Binder variants against ADP-ribose pyrophosphatase YjhB

The target was the NUDIX-family ADP-ribose pyrophosphatase YjhB from Chloroflexota.

Target sequence: MIRHFTVSAFVSTTEATLLHWHAKNQMWLPPGGHVEANEDTIQAAHREVLEETGLTVAILPTAPPFDYAEPPQLPAPVTIMVEDIAEHPVDGRHQHIDSIYFTRPQPPEQPIQEGWAWVSAEALRANTPLSASEGAPAVEIAEDVRVLGLASIERAAEPR

Starting minibinder sequence: PPHDEYDPDDTVPVQSPEDIQRRKERVLKVIIEQYEYFRKEGGEEDLNQFLDSLKYQKDFLENN

The predicted pose of the binder on its target:
């Protein structure tokens, strides 16, 4: 089984999380993508958010670091999931090992690239279908994205 | 959730030198656009936070 390592970085305020309509996958997704050969997952998370949304972010810690000097620690992902990817002409069926991070915008107010929407905690709880643009059909957000998006909003509301 | 940041039809992580260069140019373009925003509209603290965050892009821009 071929496996690729990916990150998903939820960008959240105390009220909403940032999602976009992913046309290829036909779903609402947070920022994210593949970890490249010469970067770690934190570097990938920052790069994917910046490249896709224009935002700079702070990673919200999952847990305090362990008390030692070396080697350097990376913030732990909130969770890691396995995603089955449909057959690809080159790789065939393969998997993404997806590391999940929660972040908040830093600085708090920044311009956002086109296509991204702030989705409220209320809409996530209610499972409100969203339209990508005026006149487009409304599509529900997948369960994992709703659960993690809500958790990200709650985490962003916590001190620190 | 499955992601592909620069090739929506390609799930393979290894890219051609041309694909890598195109991504570097896209990242640089975003950095310049955001810098111009903070220079014109943001306060000094926001600009400094933005500039500090660029440390996370250094290895990608230099080592690919």
């Amino acid at each position: 089984m071929i496996r690729h390592f990916t990150v998903s970085a939820f960008v959240s305020t105390t009220e909403a999380t940032l999602l976009h309509w992913h046309a290829k996958n036909q779903m609402w997704l947070p920022p994210g993508g593949h970890v490249e050969a010469n970067e770690d997952t934190i570097q990938a998370a920052h790069r994917e958010v910046l490249e896709e949304t224009g935002l700079t972010v702070a990673i919200l810690p999952t847990a305090p670091p362990f008390d030692y000097a070396e080697p350097p620690q990376l913030p732990a992902p909130v969770t890691i999931m396995v995603e089955d990817i449909a057959e690809h002409p080159v790789d065939g069926r393969h998997q993404h090992i997806d590391s999940i991070y929660f972040t908040r915008p830093q600085p708090p107010e920044q311009p956002i690239q086109e296509g991204w929407a702030w989705v409220s905690a209320e809409a996530l709880r209610a499972n409100t279908p969203l339209s990508a643009s005026e006149g487009a059909p409304a599509v529900e957000i997948a369960e994992d994205v709703r659960v993690l998006g809500l958790a990200s909003i709650e985490r962003a509301a916590e001190p620190r | 959730p499955p992601h592909d940041e620069y090739d929506p039809d390609d799930t393979v992580p290894v890219q051609s030198p041309e694909d890598i260069q195109r991504r570097k140019e896209r990242v640089l373009k975003v950095i310049i656009e955001q810098y111009e925003y903070f220079r014109k509209e943001g306060g000094e603290e926001d600009l400094n936070q933005f500039l500090d965050s660029l440390k996370y892009q250094k290895d990608f821009l230099e080592n690919n």

All structures and outcomes below were computed predictions about the interface, and none was measured in the laboratory.

The edit p.Pro2Ala appeared to have no effect on predicted binding. In the binder's N-terminal loop, Pro2 had rested against target Met27 and made a backbone hydrogen bond to Asn25. The alanine backbone bonded to target Glu83 instead, suggesting an even exchange. The starting design remained the running best.

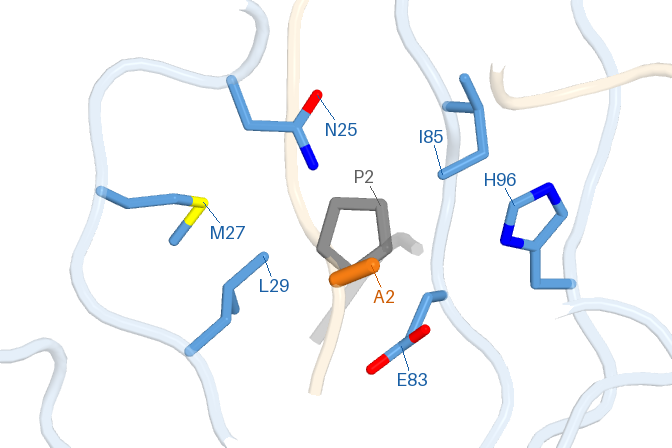
The p.Pro2Ala site, with the old side chain in gray, the new one in orange, and target residues including Asn25, Met27 and Glu83 in blue. These views use one predicted model apiece and draw its polar contacts as dashes; some don't hold up in repeat predictions, and the text doesn't count them.

For p.Gln34Trp + p.Gln57Val + p.Asn64Asp, predicted binding was weaker than that of the running best. Gln34, in the binder's first helix, had hydrogen-bonded to the target Gly54 backbone. Gln57, in the second helix, had lain against target Arg47 and Leu50, and terminal Asn64 had bonded to target Asn38. The variant could not be placed reliably, leaving the cause unresolved.

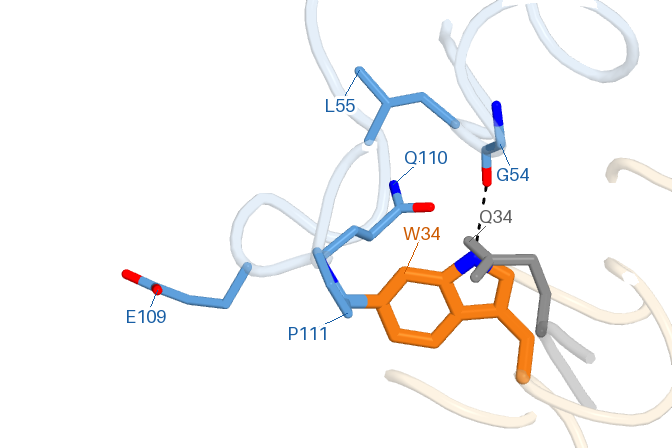
The p.Gln34Trp site with target Gly54, Gln110 and Pro111.

The predicted effect of p.Asp4Tyr + p.Val12Asn + p.Phe50Trp on binding was a reduction. Both loop positions had only grazed the target, whereas Phe50 in the second helix had contacted target Thr56. Tryptophan may have been too bulky there, but no dependable pose supported this inference.

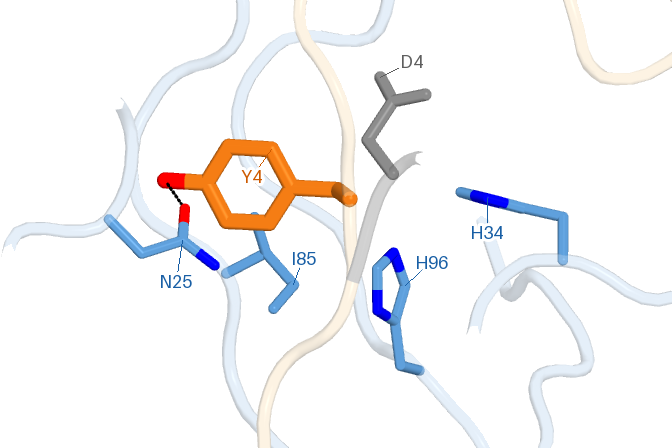
The p.Asp4Tyr site with target Asn25, His34, Ile85 and His96.

Together, p.His3Met + p.Arg23Tyr + p.Phe60Glu appeared to impair predicted binding severely. Binder His3 had hydrogen-bonded to target Ser8 and the Pro30 backbone, binder Arg23 had formed a salt bridge with target Glu36, and binder Phe60 had leaned on target Arg47. The new arrangement was uncertain, and losing any of these interactions could have contributed.

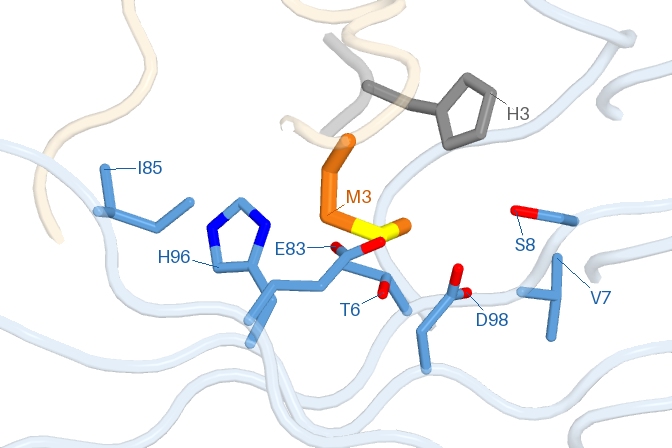
The p.His3Met edit overlaid on the earlier pose, with target Ser8, Glu83 and Asp98.

For p.Pro1Phe + p.His3Tyr + p.Glu41Asn, computed binding was on par with the running best. Binder Phe1 added contacts with target residues including Phe10 and Met81, while binder Tyr3 preserved the hydrogen bonds to target Ser8 and Pro30. Binder position 41 had no stable partner before or after. The extra contacts brought no evident benefit, and the edits were not kept.

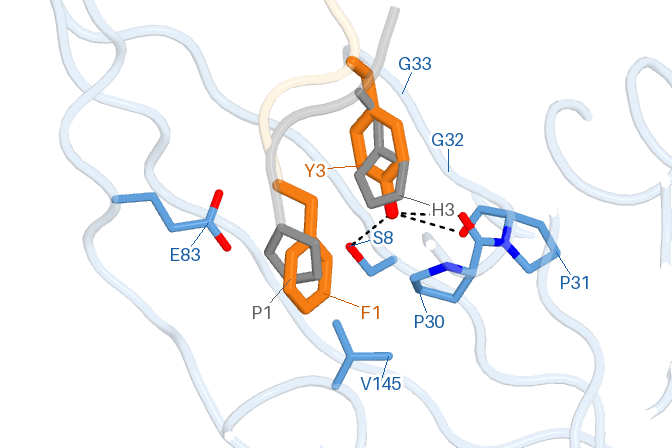
The p.Pro1Phe and p.His3Tyr sites with target Ser8, Pro30 and Val145.

The modelled effect of p.His3Arg + p.Thr11Tyr + p.Phe50Thr was a large reduction in binding. Binder Thr11 had been peripheral, but the other edits removed rings that had lain against target Leu29 and Thr56, respectively. Lost packing was a plausible cause, although the complex was too uncertain to confirm it.

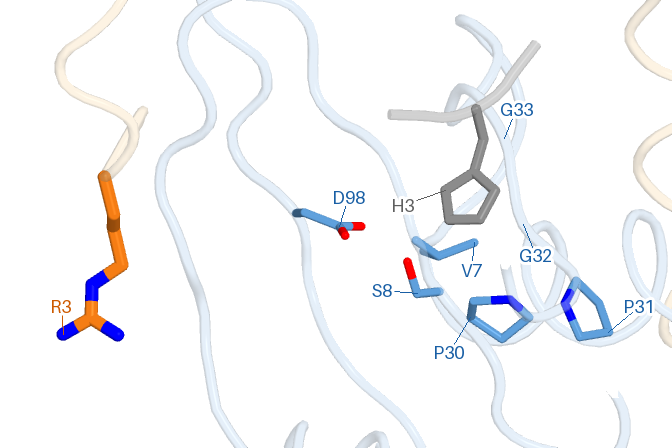
The p.His3Arg edit overlaid on the earlier pose, with target Ser8, Pro30 and Gly32.

The combination p.Arg23Glu + p.Gln34Val + p.Asp59Gln appeared to weaken predicted binding greatly. It reversed the charge facing target Glu36, put a nonpolar side chain where glutamine had bonded to target Gly54, and altered the partner of target Gln43. Repulsion between acidic groups may have contributed, but no reliable pose emerged.

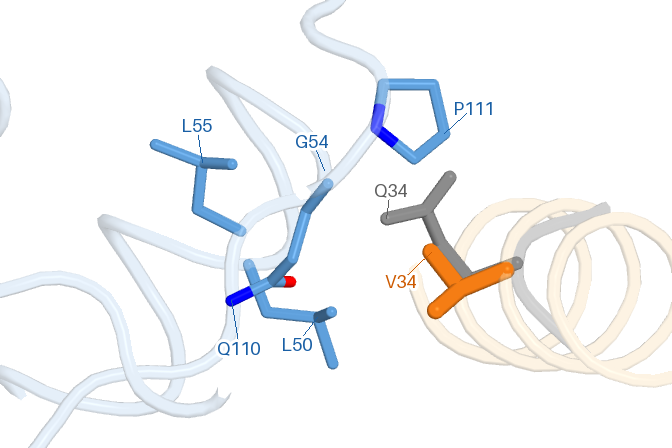
The p.Gln34Val edit overlaid on the earlier pose, with target Leu50, Gly54 and Pro111.

Binding of p.His3Leu + p.Tyr6Arg + p.Val30Thr was predicted to be weaker than that of the running best. Leucine lacked histidine's hydrogen-bonding side chain, and threonine introduced a hydroxyl where binder Val30 had met hydrophobic target Leu50. Binder Tyr6 had made no lasting contact. With the variant's placement unresolved, no single edit could be blamed.

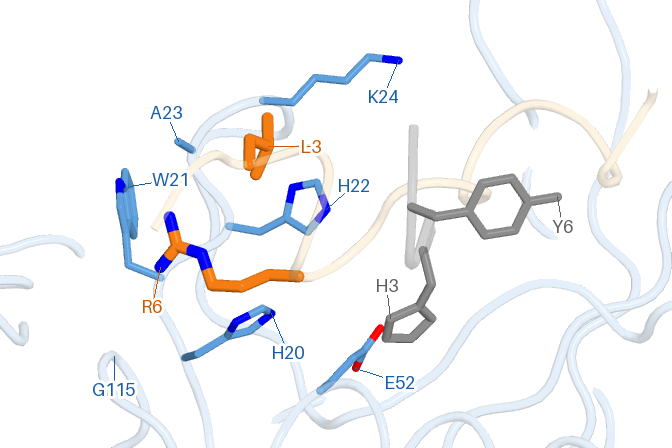
The p.His3Leu and p.Tyr6Arg edits overlaid on the earlier pose, with target His22, Lys24 and Glu52.

The computed effect of p.Glu5Gly + p.Phe50Arg + p.Gln57Ile was a steep reduction in binding. Binder Glu5 had only brushed target His34, whereas the two helical positions had contacted target Thr56, Arg47 and Leu50. No trustworthy pose was obtained, but this further loss involving binder Phe50 suggested a preference for phenylalanine there.

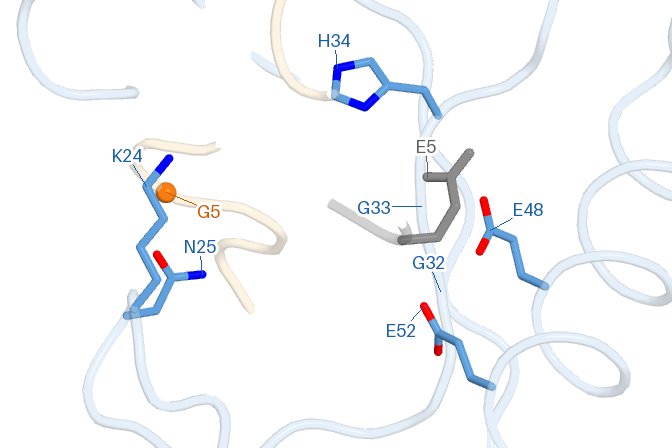
The p.Glu5Gly edit overlaid on the earlier pose, with target Lys24, Asn25 and His34.

On its own, p.Glu5Gln appeared to leave predicted binding unchanged. The neutral amide settled against target Ile85 in place of the marginal contact with target His34, implying that the negative charge had contributed little. The starting design was still the running best.

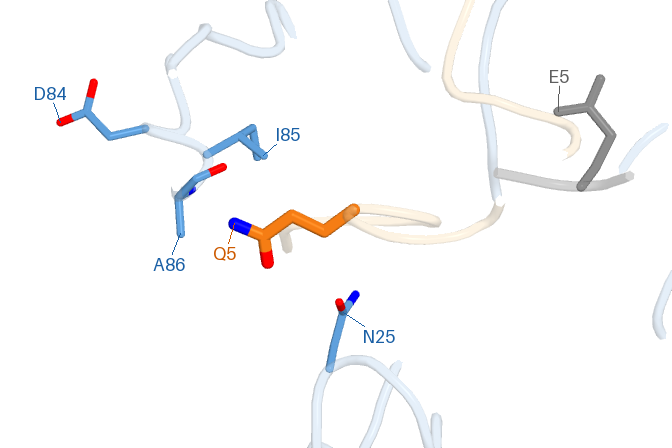
The p.Glu5Gln site with target Asn25 and Ile85, the old binder overlaid on the new pose.

For p.Gln34Arg, predicted binding was stronger than that of the running best. Like glutamine, arginine lay against target Gly54 and Pro111 and bonded to the Gly54 backbone, but it also bonded to the backbone of Pro111. Its length and multiple hydrogen-bond donors probably let it bridge these two target loops. The edit was carried forward.

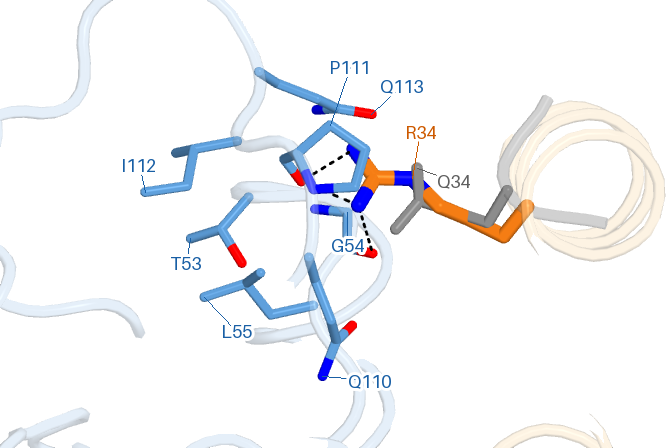
The p.Gln34Arg site with target Gly54, Pro111 and Gln113.

The predicted effect of p.Gly42Arg, judged against the new running best, was an improvement. Glycine, in the loop between the binder's helices, had made no persistent contact. Arginine hydrogen-bonded to the backbone of target Pro108 and Glu109, presumably adding an anchor on that loop. Elsewhere, binder Arg23 gained a salt bridge with target Glu48. This edit was also retained.

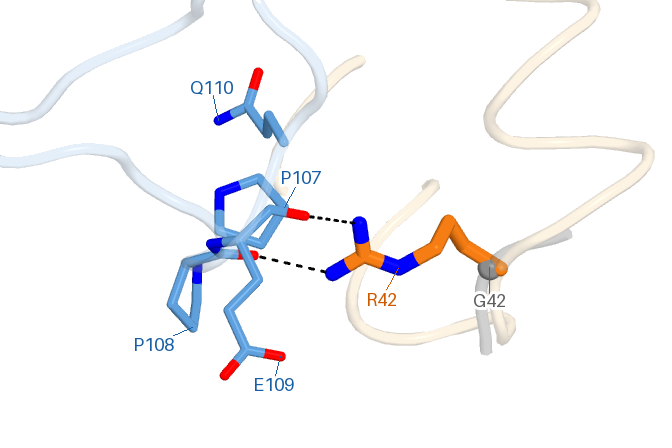
The p.Gly42Arg site with target Pro107, Pro108, Glu109 and Gln110.

Tested alone, p.His3Tyr appeared to have no effect on modelled binding. Histidine had bonded to target Ser8 and touched Gly32 and Gly33. Tyrosine instead lay against target Asn25, Ile85 and His88 and made a backbone hydrogen bond to His22. The binder's loop apparently had alternative placements of similar value, and histidine was kept.

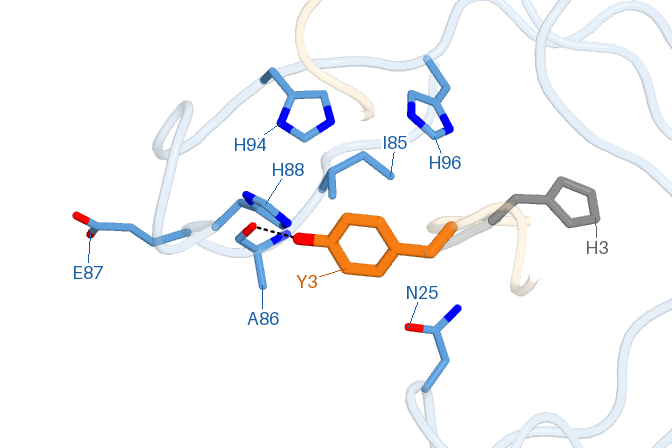
The p.His3Tyr site with target Asn25, Ile85 and His88.

For p.Glu5Arg, computed binding was weaker than that of the running best. Glutamate had scarcely reached target His88, whereas arginine formed salt bridges with target Glu83 and Asp144. However, the pose shifted, and binder Pro1 lost contact with target Leu29, Pro30 and Val145. The rearrangement may have cost more than the charge pairs supplied.

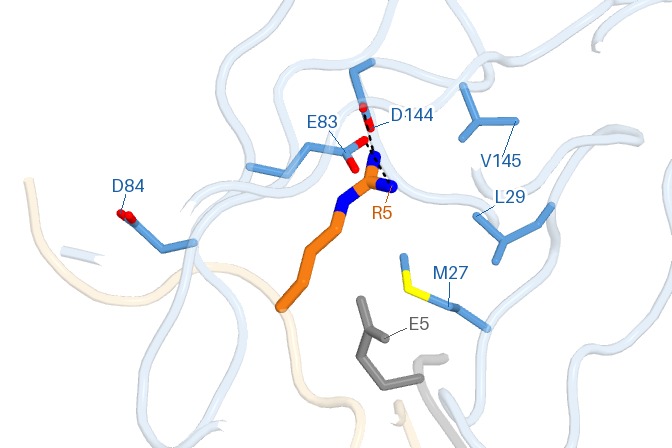
The p.Glu5Arg site with target Met27, Glu83 and Asp144, the old binder overlaid on the new pose.

The modelled effect of p.Pro2Ile + p.Gln57Val + p.Asn63Ser on binding was an improvement. Binder Ile2 exchanged proline's contacts with target Asn25 and Met27 for a backbone hydrogen bond to Glu83, as alanine had done without benefit. Binder Val57 still met target Arg47 but no longer Leu50. Binder Ser63 turned a glancing contact with target Asn38 into a hydrogen bond, while binder Asn64 lost its bond to that residue. Binder Phe60 also reached target Glu39. A better-seated C-terminal end might explain the gain, although no edit was isolated. All three were carried forward.

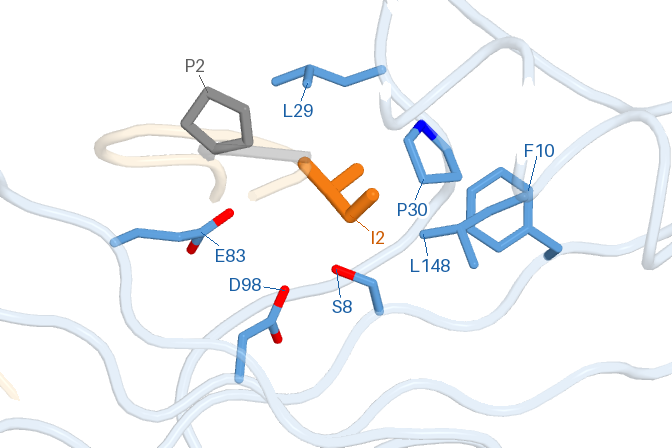
The p.Pro2Ile site with target Ser8, Leu29 and Glu83, the old binder overlaid on the new pose.

The set p.Val30His + p.Arg34Ser + p.Arg42Lys appeared to impair predicted binding. Binder His30 stayed against target Leu50 and added hydrogen bonds to Gln113 and the Glu51 backbone. However, the short serine lost the bonds to target Gly54 and Pro111, and lysine replaced arginine's bonds to the target backbone with a salt bridge to Glu109. Losing the arginine contacts probably outweighed the additions.

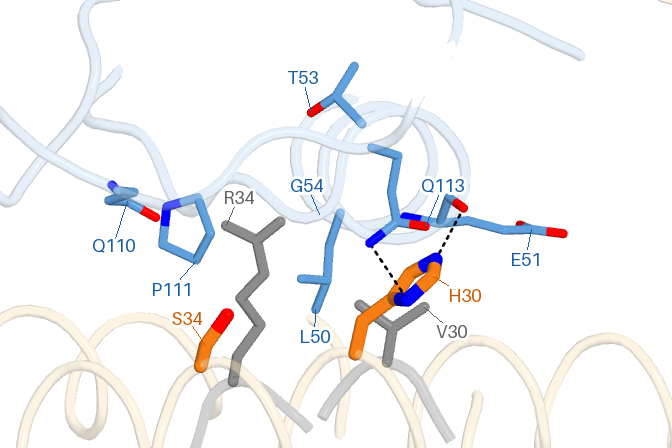
The p.Val30His and p.Arg34Ser sites with target Glu51, Gly54, Pro111 and Gln113.

For p.Pro1Lys, predicted binding was level with that of the running best. By then, binder Pro1 only skimmed target Met81, Glu83 and Asp144, so there was presumably little to lose. Lysine found no stable partner despite the nearby acidic residues and was not adopted.

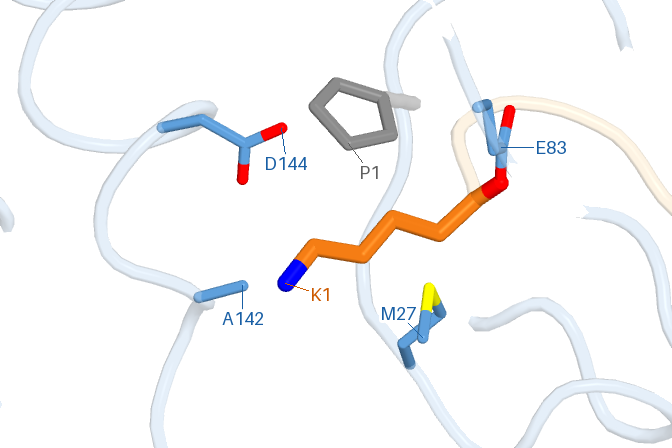
The p.Pro1Lys site with target Glu83 and Asp144, the old binder overlaid on the new pose.

The best design overall carried p.Pro2Ile + p.Gln34Arg + p.Gly42Arg + p.Gln57Val + p.Asn63Ser. Its interface was modelled with confidence, and it was predicted to bind far better than the starting design.

Final sequence: PIHDEYDPDDTVPVQSPEDIQRRKERVLKVIIERYEYFRKERGEEDLNQFLDSLKYVKDFLESN

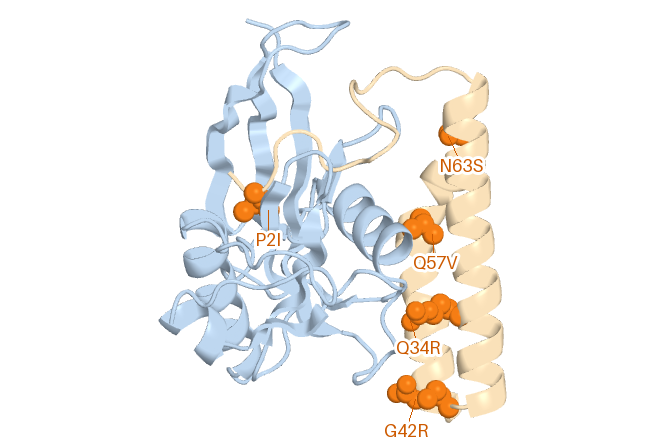
The whole final complex, with the target in pale blue, the binder in pale orange and side chains differing from the start as orange spheres.

The predictions most clearly favored arginine at binder positions 34 and 42, where long hydrogen-bond donors reached the backbone of target loops. In the best model, binder Arg23 and Arg26 also complemented the acidic patch of target Glu36, Glu48 and Glu51, and hydrophobic binder Val30 and Ile31 covered target Leu50. Aromatic binder residues Tyr37, Phe38, Phe50 and Phe60 lay against target Pro111, Pro107, Thr56 and Arg47, respectively. Histidine or tyrosine suited binder position 3, while the binder's Ile2, Val57 and Ser63 were favored as a set.

The predictions disfavored arginine at binder position 5 and, on the evidence of combined edits only, non-aromatic residues at position 3, tryptophan or short side chains at position 34, and replacement of Arg23 or Phe50. Overall, they favored hydrogen bonds to the target's loop backbone over simply accumulating contacts at the binder's N-terminus.